Biochemist: What is the target, and where is its site?

Structural biologist: It is a GYD domain-containing protein from Actinomycetes, possibly just one domain. The site spans helices, strands and loops, mixing acidic and hydrophobic side chains. The structures and binding effects here all come from computation, not measurement.

Biochemist: The target sequence is: MFEPPTLEHPVRVMIFGACRETWYAASDREREEQALPALRSLLDDWRAMGLDLIASFDDDYFLVGQPGSLQYAFFILAEVESVERLVTIVNRARTTVDGLRADRWFRFEARAGRRLFLLDN

The starting nanobody is: QVQLVETGGGLVQAGGSLRLSCATSGFIFRNYITGWYRQAPGKERELVASIRFDVIRYYADSVKGRFTISRDNAKNTISLEMNSLKPDDTAVYYCNIRGKFKLGENNWGQGTQVTVSS

Structure prediction before any mutation:
């Protein structure tokens, strides 16, 4: 009988963010007054919900190599206590808080994994 | 600091064509978002077209199929080819270069007038 593997804890996650067409079409006022505050509120809530931030990355400068996908705009490496918590965290993007809803402007996906063993000493 | 200069505006009859060009005078990070906006009198500045990674293009619905944005990194230019022009396209057209999120990295040109007569 196959049993699912036991997850390492804390669960290491990579969250990928992409800008929707609404972001590209937005005025500077909409970006400043709605989209960025929604993203800031979302990120603050993620940390309060147990997202332990390791690093963030905005790929504004250069693309080197052969791109696999050009739709992502920012990346967050973090840890969470469980996959269930990760689901709750990602789903927060669909929630309106104080009139702001992050997934109006951005879309998110996440991958749960572990440290790359080839870089363990 | 990047400086932006738009050229190619003018008066054209409805149904006609224009090609706008934006010369840039500094380093443009390839991943920065570059584009064209327009502003008609009494209206807010609105996106016309933008291009990322010199291949990913976004267009306002009002210009899809009529306008084409392109970017030539070797010449440091951003171009907007405008076909089937309508009087509603009359506006000042601005070139823009920006990082994805930081508002202070938002650079605008002086603008070029496009006037489409009926």
């Amino acid at each position: 009988m196959f049993e699912p593997p036991t997850l390492e804890h804390p669960v290491r996650v990579m969250i990928f963010g992409a800008c929707r067409e609404t972001w590209y079409a937005a005025s500077d006022r909409e970006r400043e007054e709605q989209a960025l505050p929604a993203l800031r509120s979302l990120l603050d809530d993620w940390r309060a919900m147990g997202l332990d931030l390791i690093a963030s990355f905005d790929d504004d400068y250069f693309l080197v190599g052969q791109p696999g996908s050009l739709q992502y705009a920012f990346f967050i490496l973090a840890e969470v206590e469980s996959v269930e918590r990760l689901v709750t965290i990602v789903n927060r993007a669909r929630t309106t808080v104080d009139g702001l809803r992050a997934d109006r402007w951005f879309r998110f996906e996440a991958r749960a994994g572990r440290r790359l063993f080839l870089l363990d000493n | 600091q990047v400086q932006l200069v738009e050229t190619g505006g003018g008066l054209v009859q409805a149904g006609g064509s224009l090609r706008l060009s934006c010369a840039t005078s500094g380093f443009i990070f390839r991943n920065y978002i570059t584009g064209w906006y327009r502003q008609a009198p009494g209206k807010e500045r609105e996106l016309v077209a933008s291009i990322r990674f010199d291949v990913i293009r976004y267009y306002a619905d009002s210009v899809k199929g009529r306008f084409t944005i392109s970017r030539d990194n070797a010449k440091n230019t951003i171009s907007l080819e405008m076909n089937s022009l309508k009087p509603d396209d009359t506006a000042v057209y601005y070139c823009n270069i920006r990082g994805k999120f930081k508002l202070g990295e938002n650079n605008w040109g002086q603008g070029t007038q496009v006037t489409v007569s009926s």

Numbering is sequential along each chain, not an antibody scheme. What does N31D/I56R/Y58D/L103G do to the nanobody?

Structural biologist: The start, our working design, has no reliable placement on the target, so its residues have no assignable contacts. This variant is predicted to bind worse, and it is equally unplaced.

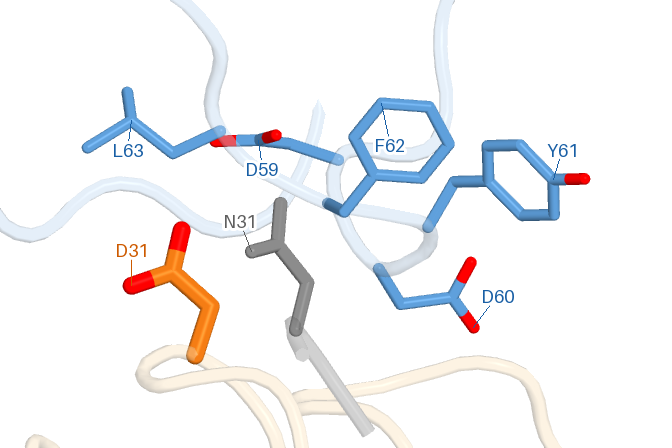
N31D near target Asp59 to Leu63, with the old side chain gray, the new one orange and target residues blue. The close-ups each come from a single predicted structure, whose polar contacts are dashed; some don't hold up in repeat predictions, and the text doesn't count them.

Biochemist: What about R52H/F101Y, in CDR2 and CDR3?

Structural biologist: Predicted binding is weaker. A positive charge is largely removed and a ring gains a hydroxyl, but without a trustworthy pose neither can be blamed.

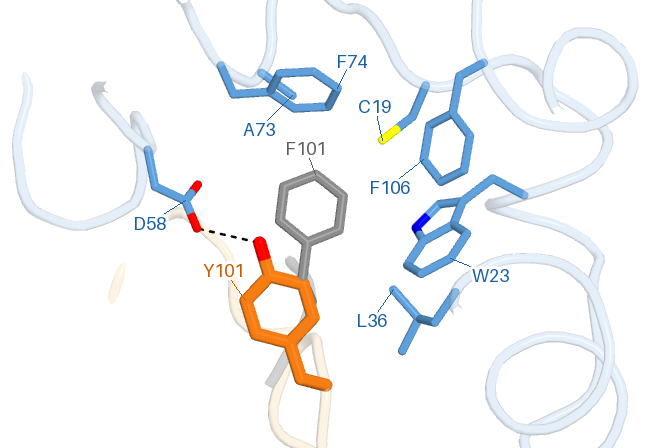
F101Y with target residues including Trp23, Phe74 and Phe106.

Biochemist: And R52Q/Y58D/G99Y/K100Y?

Structural biologist: It is predicted to bind worse and remains unplaced. Losing two positive charges and adding a negative one might suit an acidic site poorly.

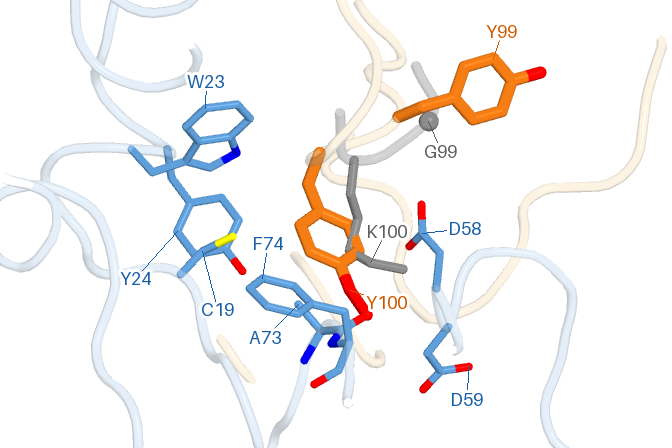
K100Y and G99Y near target Trp23, Asp58 and Asp59.

Biochemist: How does N31I/R52I/Y58G/F101S fare?

Structural biologist: Predicted binding weakens. Two aromatic rings disappear, but there are no dependable contacts to explain the result.

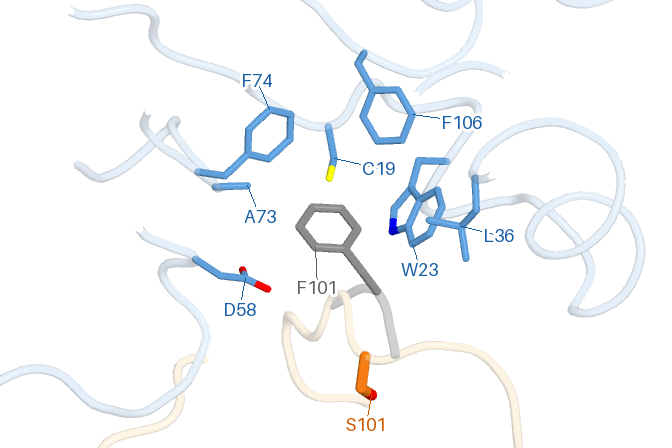
F101S with target residues including Trp23, Leu36 and Phe74.

Biochemist: And N31Y/F53R/Y58W/F101P, across all three CDRs?

Structural biologist: This design is predicted to bind worse. Proline restricts the CDR3 backbone, though with the pose unresolved its effect is unknown.

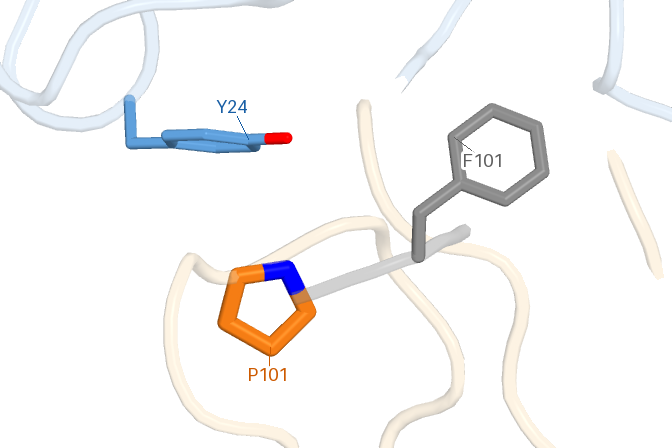
F101P near target Tyr24, with the old binder laid onto the new pose.

Biochemist: What about just N31D/L103G?

Structural biologist: Predicted binding is weaker, again without a settled pose. The pair is unfavorable even without the accompanying CDR2 substitutions.

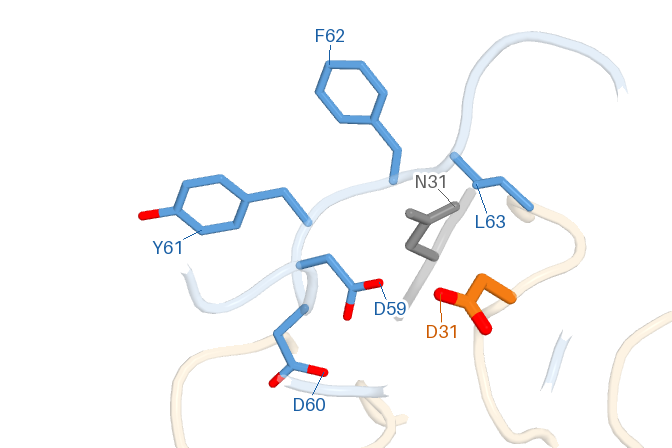
N31D beside target Asp59 to Leu63.

Biochemist: And F29Y alone, in CDR1?

Structural biologist: Predicted binding is about the same. Tyr29 now lies against target Tyr61 and Phe62, but the working design remains the start.

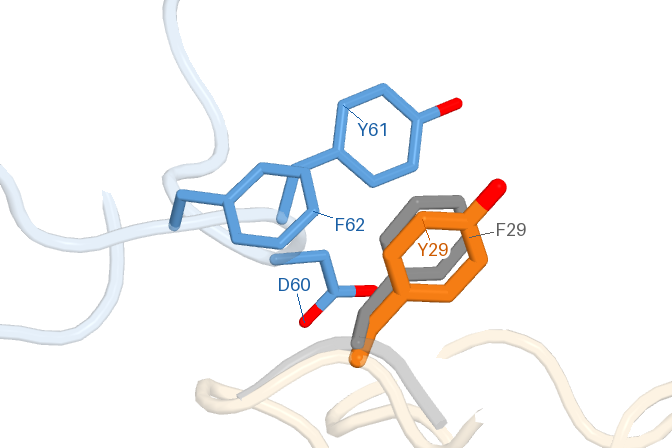
F29Y beside target Asp60, Tyr61 and Phe62.

Biochemist: What does R30N/I56Y do, in CDR1 and CDR2?

Structural biologist: Neither old residue has a known partner. The pair is predicted to bind better and becomes the working design. Asn30 makes a backbone-to-backbone hydrogen bond with target Tyr61, rests against Phe62 and hydrogen-bonds to the Leu63 backbone. The binder's Tyr56 meets target Pro67 and Gln71. A short polar side chain and a broad ring plausibly secure two parts of this loop, though their contributions cannot be separated.

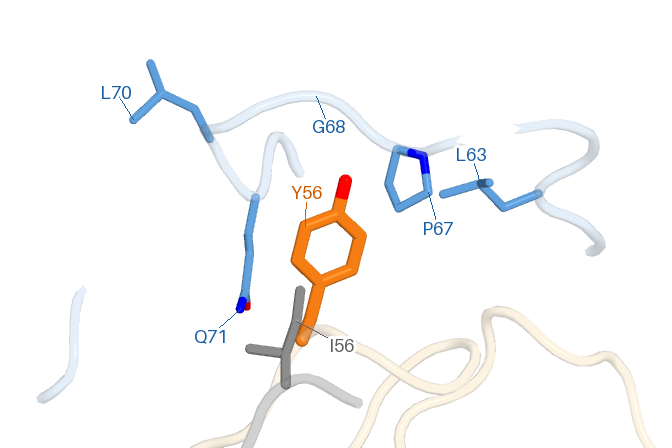
I56Y with target residues including Pro67, Gly68 and Gln71.

Biochemist: What does F29Y do in this background?

Structural biologist: Phe29 touches target Tyr61 and Phe62. With tyrosine, predicted binding is stronger, and the substitution is kept. The ring has the same partners, while the binder's Lys100 gains contact with target Asp60. The hydroxyl's role is unclear; its benefit may depend on CDR1 already being seated.

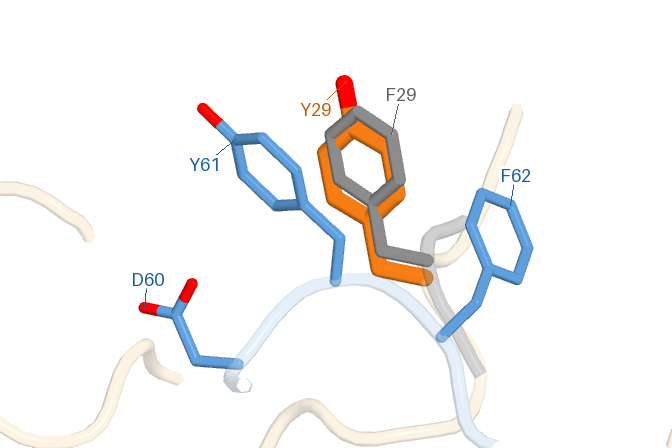
F29Y with target Asp60, Tyr61 and Phe62.

Biochemist: And K100N/L103Y, in CDR3?

Structural biologist: Lys100 forms salt bridges with target Asp58 and Asp59, touches Cys19, Asp60 and Ala73, and hydrogen-bonds to the Ala73 backbone. Leu103 rests against target Arg31, Glu32 and Leu36. The variant is predicted to bind worse. Asn100 makes only a backbone hydrogen bond to target Asp60, Tyr103 lies against target Asp28 instead, and CDR1 loses two backbone bonds despite gains elsewhere. Asparagine probably lacks the reach and charge this pocket favors, but the tyrosine could also contribute.

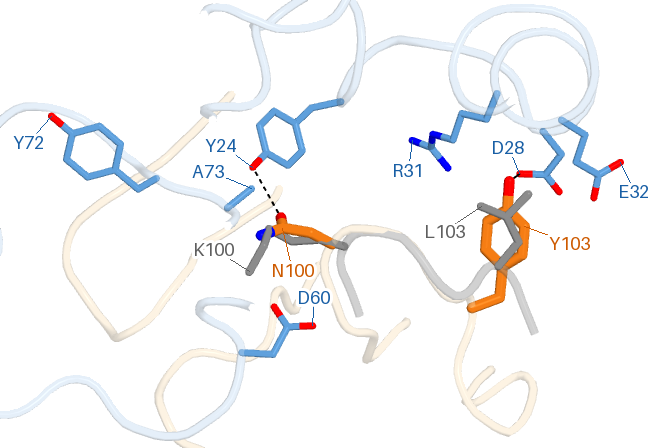
K100N and L103Y with target residues including Asp28, Arg31, Asp60 and Ala73.

Biochemist: What about R57T/K102Y?

Structural biologist: Neither Arg57 nor Lys102 touches the target consistently. Predicted binding is essentially unchanged, so neither substitution is kept. Thr57 stays clear, and Tyr102 only grazes target Asp58 and Asp60, suggesting peripheral positions.

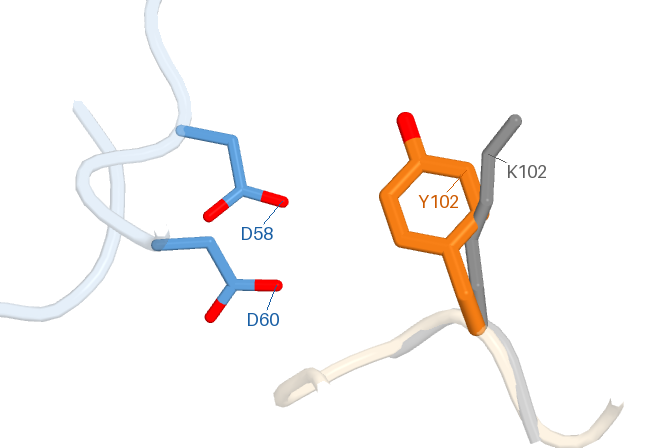
K102Y near target Asp58 and Asp60.

Biochemist: And T34M/V55G/F101I/K102Y?

Structural biologist: Thr34 and Lys102 have no steady partners, Val55 touches target Pro67, and Phe101 sits among target Cys19, Trp23, Leu36, Asp58, Phe74 and Phe106. This design is predicted to bind better, and all four substitutions carry forward.

Met34 and Gly55 make no steady contact, Tyr102 skims the same aspartates, and Ile101 keeps only target Trp23 and Phe74. CDR2 largely releases target Pro67, but the binder's Arg52 gains a hydrogen bond to the target's Gln71 backbone, and Lys100 gains backbone bonds to target Trp23 and Asp60. Smaller side chains may let the loops settle differently, though no single substitution can take the credit.

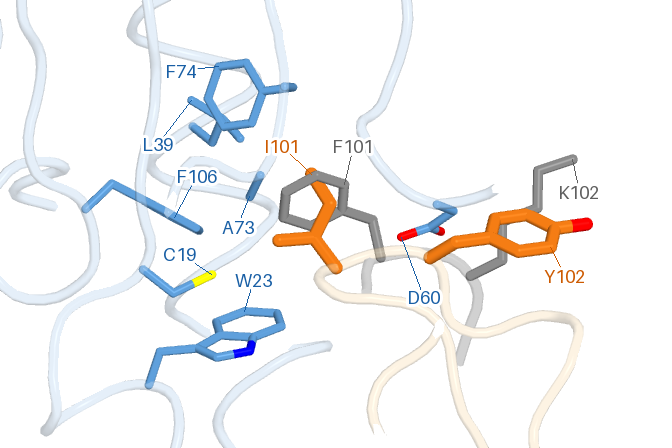
F101I and K102Y with target residues including Trp23, Asp60 and Phe74.

Biochemist: What happens with R98K/Y102L?

Structural biologist: Arg98 forms a salt bridge with target Asp28, close to the like-charged Arg31, while Tyr102 is marginal. Predicted binding is far weaker, and the pose becomes uncertain. Lysine keeps the charge, so arginine's reach and flat, hydrogen-bonding tip may matter, although Leu102 could share responsibility.

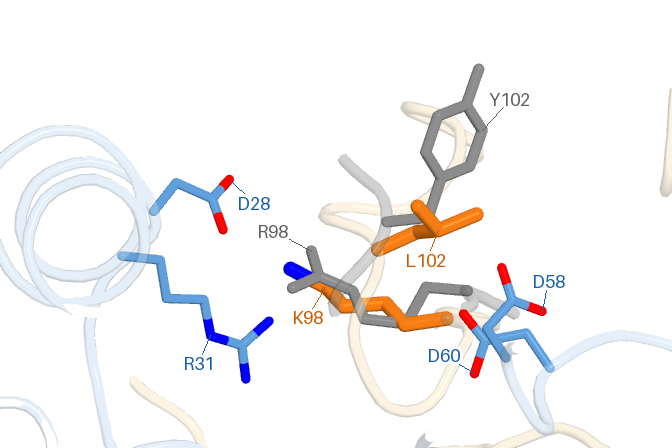
R98K and Y102L near target Asp28, Arg31, Asp58 and Asp60.

Biochemist: And Y56P alone?

Structural biologist: Tyr56 now lies against target Tyr24 and Gln71. With proline, the binder is predicted to bind much worse. Pro56 holds no steady contact, framework Leu47 leaves target Tyr24, and the binder's Tyr32 and Arg52 lose hydrogen bonds. A new salt bridge from its Glu44 to target Arg29 does not compensate. Proline removes the aromatic surface and may also distort CDR2.

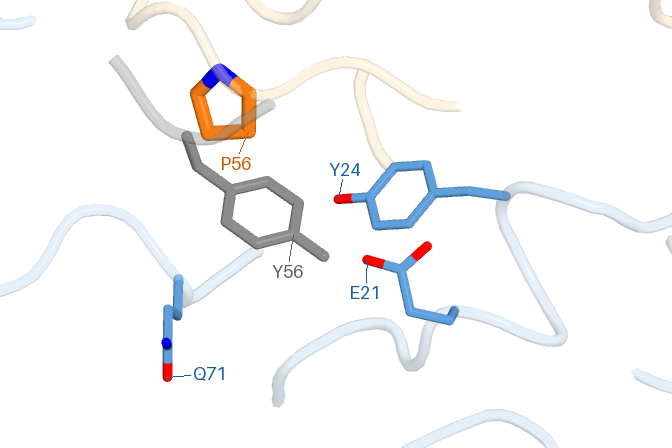
Y56P near target Glu21, Tyr24 and Gln71.

Biochemist: How about N31Q/F53Y/D54T/Y58P?

Structural biologist: Asn31 hydrogen-bonds to the backbones of target Asp59 and Tyr61 and touches Phe62 and Leu63. Phe53 meets target Leu63, Asp54 brushes the same loop, and Tyr58 covers target Glu21 and Tyr24. Predicted binding weakens sharply.

Gln31 touches more of the loop, and Tyr53 and Thr54 change little, but Pro58 hardly reaches target Glu21. The binder's Tyr32, Leu47 and Arg52 lose the same contacts as with Y56P. Losing the ring beside target Tyr24 is a plausible cause, though not isolated.

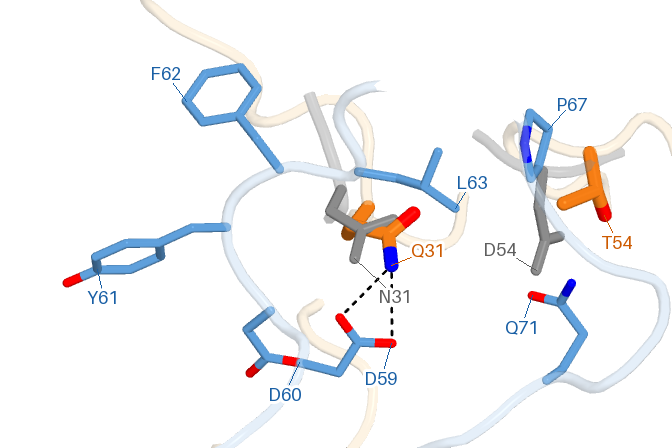
N31Q and D54T with target Asp59 to Leu63, Pro67 and Gln71.

Biochemist: And I33R/D54N?

Structural biologist: Ile33 just brushes target Tyr24, and Asp54 lightly touches target Leu63, Pro67, Gly68 and Gln71. The pair is predicted to bind far worse. Yet Arg33 lies against target Tyr24, while Asn54 meets target Pro67 and hydrogen-bonds to the Gly68 backbone. These added contacts do not explain the loss.

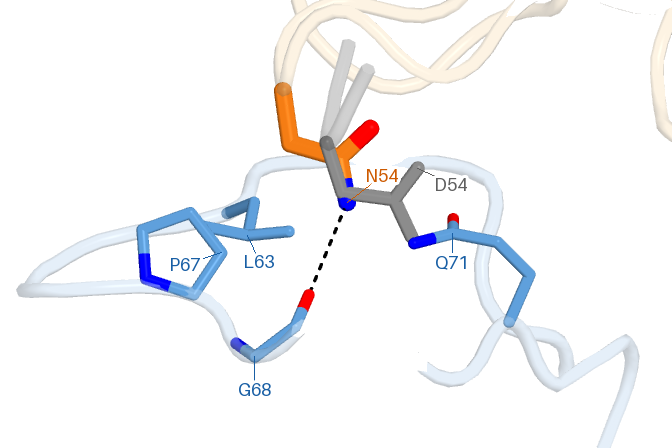
D54N near target Leu63, Pro67, Gly68 and Gln71.

Biochemist: What about Y29F/N30R/Y56I/I101M?

Structural biologist: Tyr29 and Asn30 hold the target loop around Phe62, Tyr56 meets target Tyr24 and Gln71, and Ile101 touches target Trp23 and Phe74. Predicted binding is much weaker, and the pose shifts. Phe29, Arg30 and Ile56, all starting residues, have no steady contacts. Met101 reaches target Ala73, Phe74 and Phe106 and makes a backbone bond to Asp60, which apparently cannot offset the loosened CDR1 and CDR2.

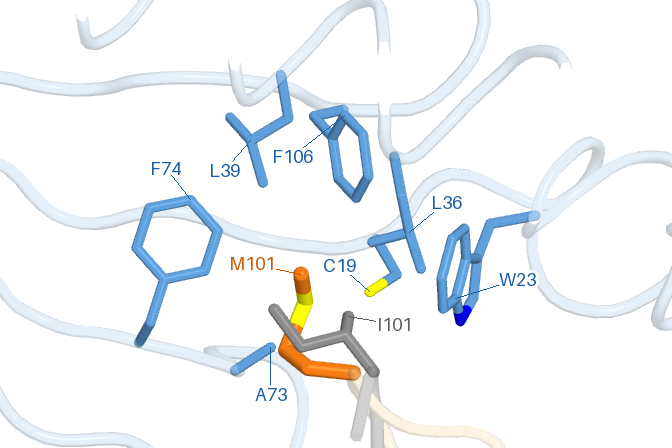
I101M with target residues including Trp23, Ala73, Phe74 and Phe106.

Biochemist: Which design is best overall?

Structural biologist: The one carrying F29Y/R30N/T34M/V55G/I56Y/F101I/K102Y. It is predicted to bind far better than the start, with moderate confidence in its interface.

Its sequence is: QVQLVETGGGLVQAGGSLRLSCATSGFIYNNYIMGWYRQAPGKERELVASIRFDGYRYYADSVKGRFTISRDNAKNTISLEMNSLKPDDTAVYYCNIRGKIYLGENNWGQGTQVTVSS

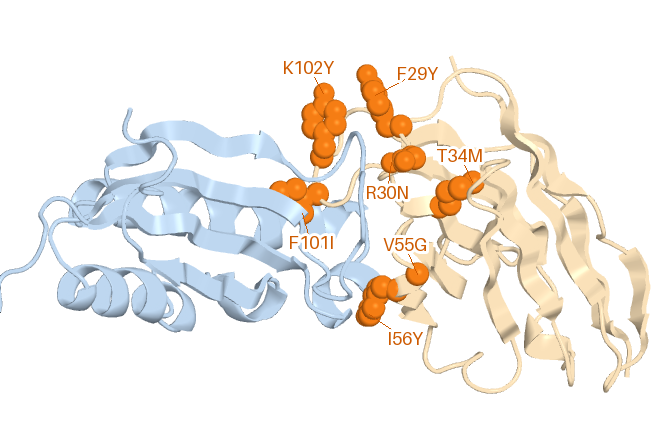
The final complex, with the target pale blue, the binder pale orange and side chains that differ from the start as orange spheres.

Biochemist: So what does this target want from a binder?

Structural biologist: The predictions favor a CDR1 that follows the target loop from Asp59 to Leu63, with aromatic rings at binder positions 27 and 29, short polar asparagines at 30 and 31, and a backbone bond from Tyr32. In CDR2, they favor tyrosines at 56 and 58 against target Tyr24, with Arg52 reaching the backbone of target Gln71 and Tyr72. In CDR3, they favor Arg98 opposite target Asp28, a long lysine at 100 beside target Asp59, a compact hydrophobic residue at 101 against target Trp23 and Phe74, and Leu103 against target Leu36.

They disfavor proline at 56 and, less certainly because other substitutions come along, proline at 58, arginine at 30 or 33, and shortening the basic side chains at 98 and 100.